# A nanobody against a Camelimonas head-tail adaptor

The target is a head-tail adaptor from Camelimonas: MNATGVNGGGSRRRRIIIEQAVDTPDGAGGFSRVWSPQAAVWASFRLIRAAPRDMADRPALAVVWSVRLRWRDDLDGTRRLRDGARIFTILGGGDPDGRKAWLDVRVEEETA

The starting nanobody, numbered sequentially along its chain, is: EVQLVESGGGVVQPGGSLRLSCAASGSTFSNNTMAWYRQAPGKQRELVALIDSDGVTYSADSVKGRFTISRVNAKDTVYLQMNSLRPEDTALYYCYMLEPGRRRAVAYWGQGTLVTVSS

Predicted structure:
């Protein structure tokens, strides 16, 4: 067994959708937010944390990933990531080596 | 005013091919993400294929290898080439355009064009 072990979800590259929030007028002077696909990218997911959370009314699982993708400068709070039915909220990110080639994004996977 | 006009739908036998077109007006097309969605009777609308402003494409697993999205920015037009059609591809197909933005994105939908795959 190599020293790194294998975590099936943490090392595979996959095709994901970057979604952008679209605020649609609701007819009453306000807006409703709909998440709409903006782009598709290849990304690598690495598991950072999967732990129970019991600070709420009921236990929930907090799953946080590090997601590596090609550099882009538009991933902020108006974006989220989608892999099929799996939705990931962006927590933060940075350029891992300062060269604007890659972006590492920390995301929390939304649970039902 | 932004408008999206789909064309190319029709009735085709299984194994056949169709090419959908969507002409856009009233926007700077080359900056926008274009997509095709479909909605079969009794089902939710689903993303079929997407092409971003850089020409990078995505196709849903159910159509991968059979459908190809493309765009011609000089004509403000996006296409969906649909090959090896199956009865389960029967749906109303909608053109979709996203104008991305720093603070606000705006989305537009076409009226839809019907594709029927039956023997």

All structures and binding outcomes here are computational predictions, and none has been measured.

## CDR2 and target R15

The binder's D54, in CDR2, has no steady contact with the target. Which way does predicted binding move with D54→S? In neither direction, so the starting design remains the incumbent, our best so far. Serine finds no partner either, and although the binder's Y58 slips off target R15, the charge at position 54 seems to matter little.

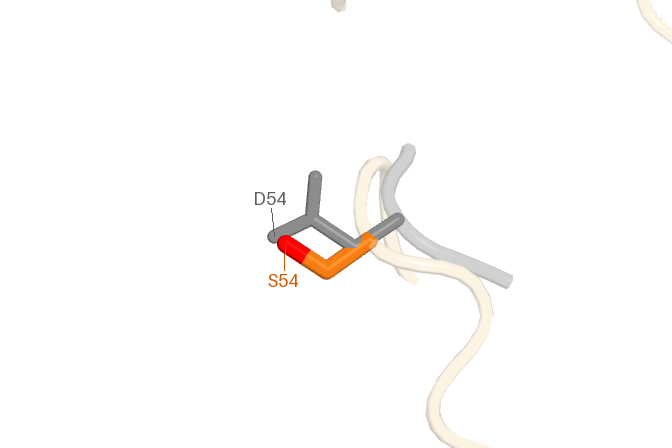
D54→S, with no target residue near enough to draw; close-ups show old side chains in gray, new ones in orange and target residues in blue. Here and below, any dashes link polar atoms that lie close in one sampled model; a bond that most other predictions lack is treated as absent in the text.

Nearby, the binder's T57 hydrogen-bonds through its backbone to target R15. What does T57→A do to predicted affinity? It raises it, and this variant becomes the incumbent. Alanine keeps the backbone bond, and the binder's L98 gains contact with target S36. Threonine's branched side chain is evidently dispensable, and trimming it may let the binder settle a little differently.

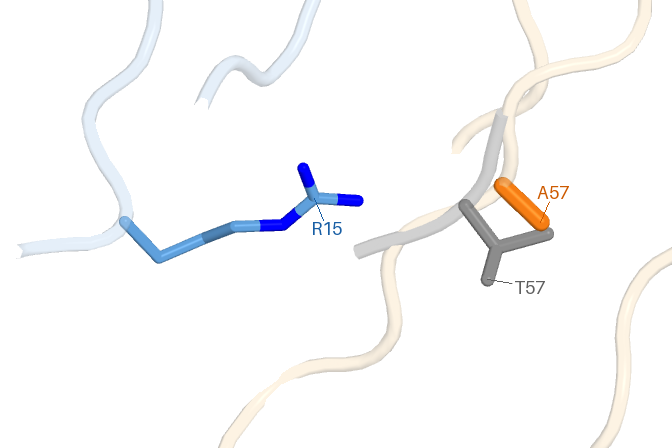
T57→A beside target R15.

## CDR3 and the strand around target Q20

In CDR3, P100 rests against target Q38. Would P100→Q make a weaker binder? Not weaker, just about equivalent in the prediction, so proline stays. Glutamine forms a hydrogen bond to target Q20, but the neighboring G101 loses its backbone bonds to target Q20 and R79. The gain and the losses plausibly cancel.

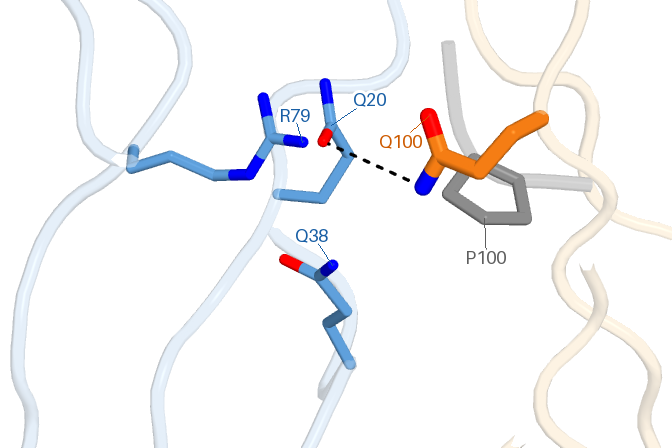
P100→Q with target Q20, Q38 and R79.

Further along CDR3, A105 leans on target Q20. In which direction does A105→G take modelled binding? Upward: it improves, and the mutation is carried forward. The glycine backbone hydrogen-bonds to target Q20 and pairs with the backbone of target A21. The binder's R104 now touches A21 and forms a salt bridge with target D23, though it also nears the like charge of target R33, and L98 leaves target S36. Removing the methyl group probably lets the loop lie closer to this strand.

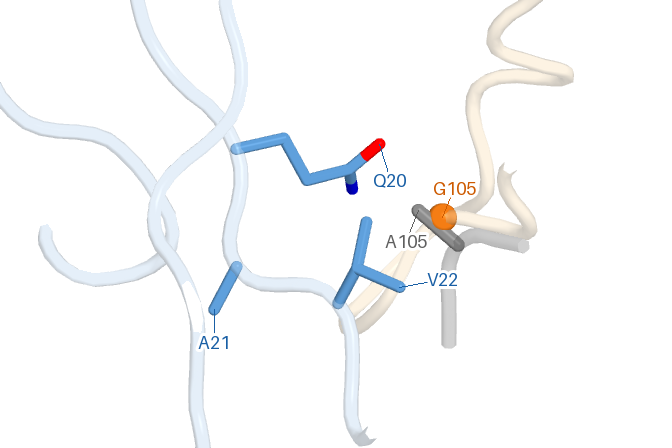
A105→G with target Q20, A21 and V22.

The next step changes that glycine together with D52, a CDR2 residue lying against target A39. What happens to expected affinity with D52→R/G105→L? It falls sharply, and the incumbent stands. No reliable binding arrangement emerges, so there are no new contacts to read. Leucine could obstruct the close backbone approach, and arginine reverses a charge while adding bulk, but we cannot separate their effects.

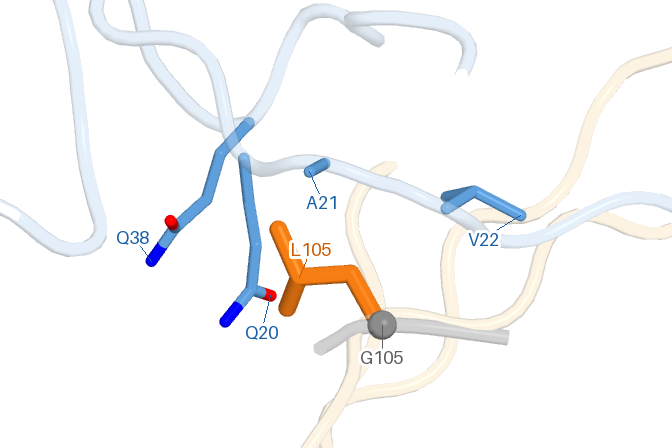
G105→L, overlaid on the earlier design's pose, with target Q20, A21, V22 and Q38.

The binder's E99, in CDR3, only grazes target Q20. Does E99→D weaken the interaction? No, it is predicted to be about the same, and we keep glutamate. The shorter aspartate makes no lasting contact, while the binder's R103 comes to rest on target T78. Shortening such a peripheral side chain apparently costs little.

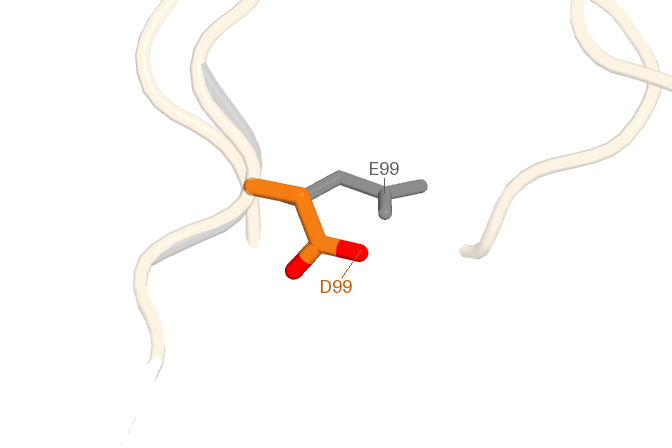
E99→D, with no target residue close enough to be shown.

## Across CDR2 and CDR3

At the base of CDR3, Y96 hydrogen-bonds to target S36, while the binder's D52 sits against target A39. Where does computed binding go with D52→L/Y96→L? Steeply downward, and neither mutation is kept. The complex can no longer be modelled with confidence. Leucine cannot supply tyrosine's hydroxyl bond or aspartate's charge, and either loss could be responsible.

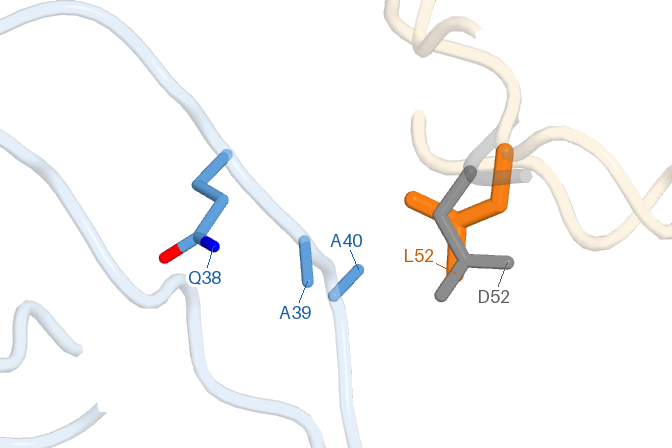
D52→L with target Q38, A39 and A40.

The binder's L98, in CDR3, lies against target Q38. What does L98→S do to modelled affinity? It lowers it greatly, so leucine stays. Yet serine hydrogen-bonds to target S36 and Q38, and the binder's R103 gains a backbone bond to target Q20. Meanwhile the binder's P100 loses target Q38, and its R104 loses target A21. Position 98 likely needs nonpolar bulk, and new hydrogen bonds may repay little when the same groups could bond to water instead.

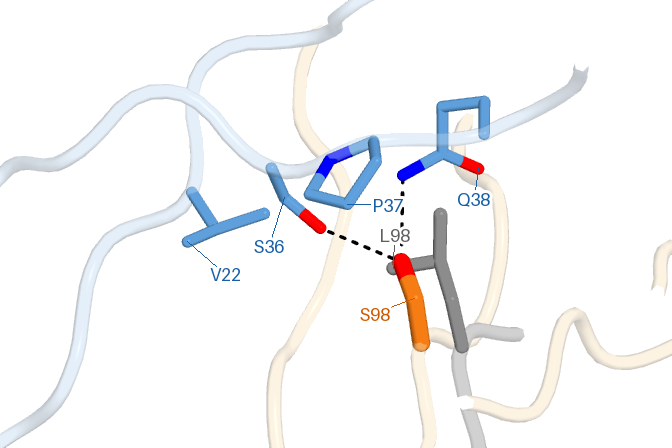
L98→S with target V22, S36, P37 and Q38.

R103, in CDR3, brushes target Q20, A21 and T78. Is the R103→T variant a weaker binder? It is predicted to be roughly equivalent, which leaves the incumbent in place. Threonine nestles against target T78, but the binder's framework Y37 leaves target P37, and G105 loses its bond to target Q20. This looks like an even trade, with no particular need for arginine's charge.

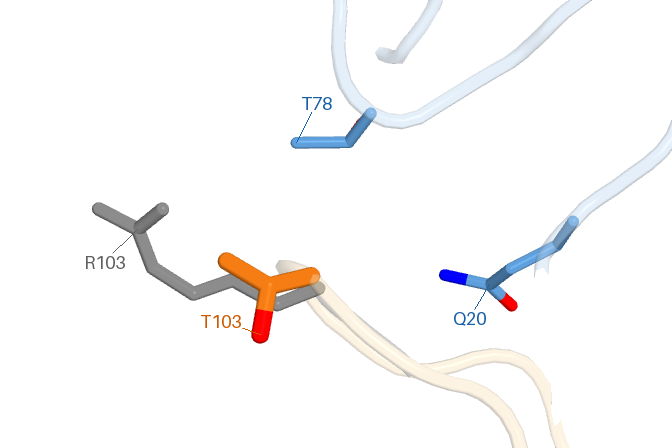
R103→T with target Q20 and T78.

Back in CDR2, the ring of Y58 covers target R15, I17 and A40. Which way does Y58→N shift predicted binding? There is no clear shift, and tyrosine is retained. Asparagine reaches only target A40, while the binder's L98 regains target S36. The ring's wider coverage appears less important than its size would suggest.

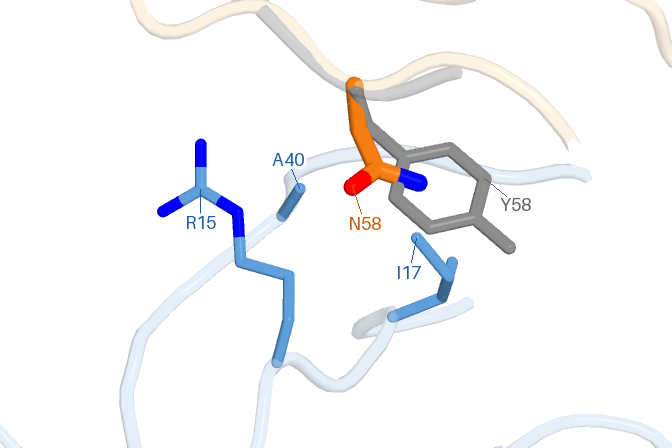
Y58→N with target R15, I17 and A40.

Consider the binder's D52 and P100, which touch target A39 and Q38 respectively. How does D52→V/P100→L affect expected affinity? It lowers it severely, and the incumbent holds. The prediction finds no convincing way to dock the variant. Since position 100 has tolerated glutamine, and every variant so far lacking D52 has fared badly, suspicion falls on losing the aspartate. Still, D52 has not been changed alone, and leucine at 100 may do its own harm.

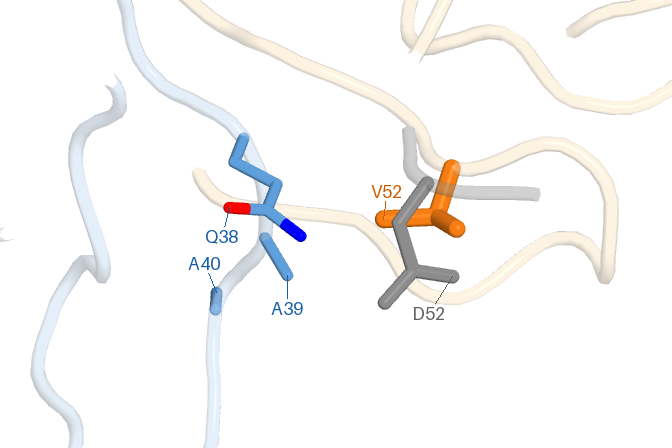
D52→V with target Q38, A39 and A40.

In CDR2, L50 sits on target P37 and A39; in CDR3, the backbone of G101 bonds to target Q20 and R79. Does L50→D/G101→Q give a weaker binder? Yes, a far weaker one by prediction, and it is set aside. Its placement on the target is too uncertain to interpret. Burying a charge against proline and alanine is usually costly, and glutamine may strain a loop shaped around glycine, so both could contribute.

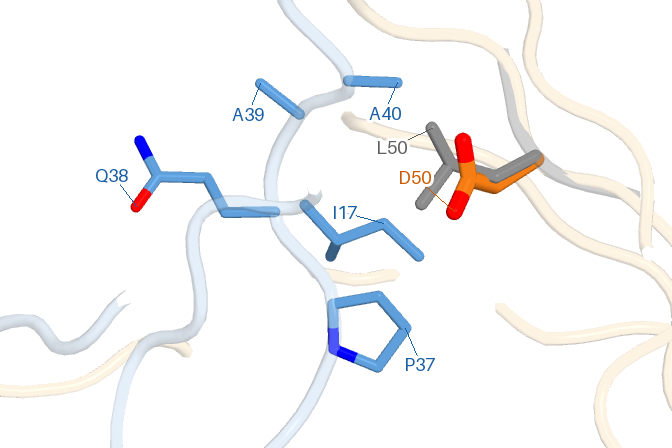
L50→D, superimposed on the earlier design's pose, with target I17, P37, Q38, A39 and A40.

## The CDR3 loop and the binder's Y58

The binder's L98 contacts target Q38, while its R104 touches target A21, pairs with D23 and lies near the positive R33. In which direction does L98→F/R104→T move computed binding? Upward, and both mutations enter the incumbent. Phenylalanine spans target Q20, V22, S36 and Q38. Threonine keeps the A21 contact, shedding both the salt bridge and the likely repulsion. The binder's R103 gains a backbone bond to target Q20 as G105 loses its own, and Y37 leaves target P37. Better filling by the ring would fit the serine result, but neither mutation can be credited alone.

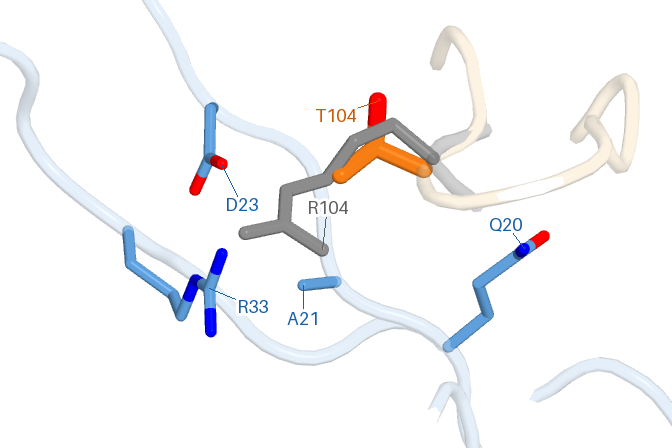
R104→T with target Q20, A21, D23 and R33.

The CDR3 glycines bond through their backbones, G101 to target Q20 and R79, and G105 to target A21. What does G101→H/G105→Y do to predicted affinity? It lowers it drastically, so the glycines stay. No trustworthy model of the complex results. Rings may be too large where the backbone runs so close to the target, though this step cannot say which position suffers more.

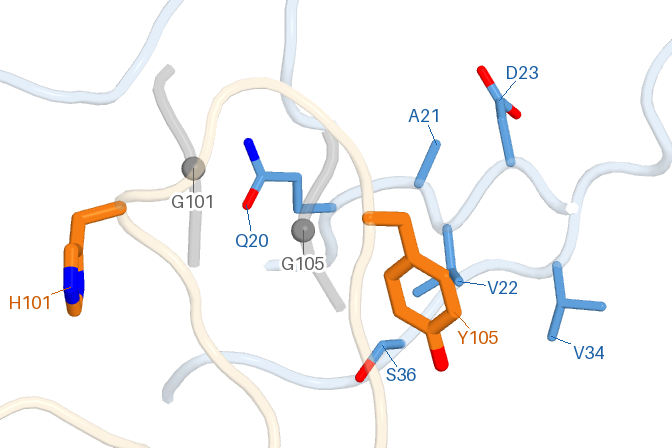
G101→H/G105→Y, placed on the earlier design's pose, with target Q20, A21, V22, D23, V34 and S36.

The binder's Y58 still lies across target R15, I17 and A40. Might Y58→I make a weaker binder? Yes, much weaker in the model, and tyrosine remains. Isoleucine touches the same target residues, and the binder's V56 gains target A40 while its L50 loses target A39. These contacts do not explain so large a drop. Since asparagine was tolerated in an earlier incumbent, isoleucine's branching near the backbone is a likelier cause than the missing ring.

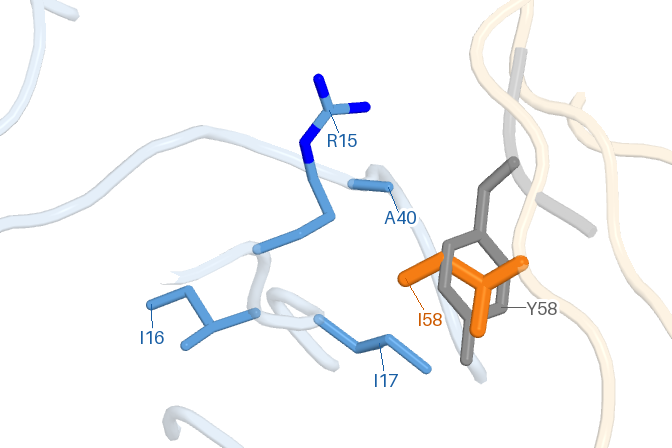
Y58→I with target R15, I16, I17 and A40.

Take the binder's G101 on its own, with its backbone bonds to target Q20 and R79. Which way does expected binding go with G101→A? Downward: it deteriorates, and glycine is kept. Both bonds survive, so the contacts offer no explanation. Perhaps the loop favors a backbone shape that is easiest for glycine, which would also fit the paired variants carrying glutamine or histidine here.

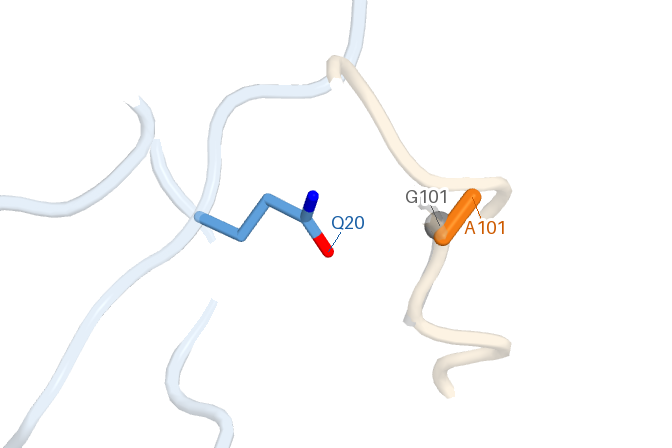
G101→A beside target Q20.

## The whole interface

The best design carries T57→A/L98→F/R104→T/A105→G. It is predicted to bind far better than the starting nanobody, with a confidently modelled interface.

Its sequence is: EVQLVESGGGVVQPGGSLRLSCAASGSTFSNNTMAWYRQAPGKQRELVALIDSDGVAYSADSVKGRFTISRVNAKDTVYLQMNSLRPEDTALYYCYMFEPGRRTGVAYWGQGTLVTVSS

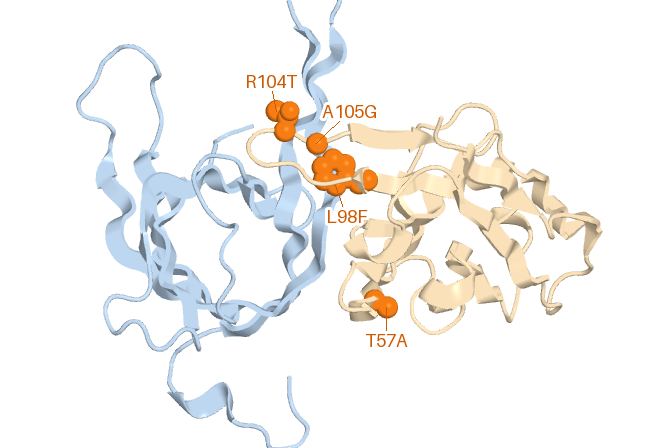
The final complex, with the target in pale blue, the binder in pale orange and the side chains that differ from the start as orange spheres.

What does this target want from a binder? Along its Q20 to V22 strand and at R79, the predictions favor close backbone contact from CDR3. That means glycine at binder positions 101 and 105, with A107 against target V22. They also favor a large nonpolar side chain at binder position 98, reaching across to target S36 and Q38. Phenylalanine there, together with threonine at 104, does best, even without a salt bridge to target D23.

Along the target's S36 to A40 stretch, the favored design keeps hydrogen bonds from the binder's Y96 to S36 and from its T33, in CDR1, to the Q38 backbone. The binder's L50 covers target P37 and A39, with D52 also against A39. Retaining L50, D52 and Y96 is the cautious choice, although they were changed only in pairs and T33 not at all. Beside target R15, alanine suffices at binder position 57, and 58 accepts tyrosine or asparagine. Binder positions 54, 99, 100 and 103 each tolerate the single mutation tried.

The predictions argue against side chains at 101, bulk at 105, a small polar residue at 98 and isoleucine at 58. On this surface they seem to reward close fit more than added side-chain hydrogen bonds.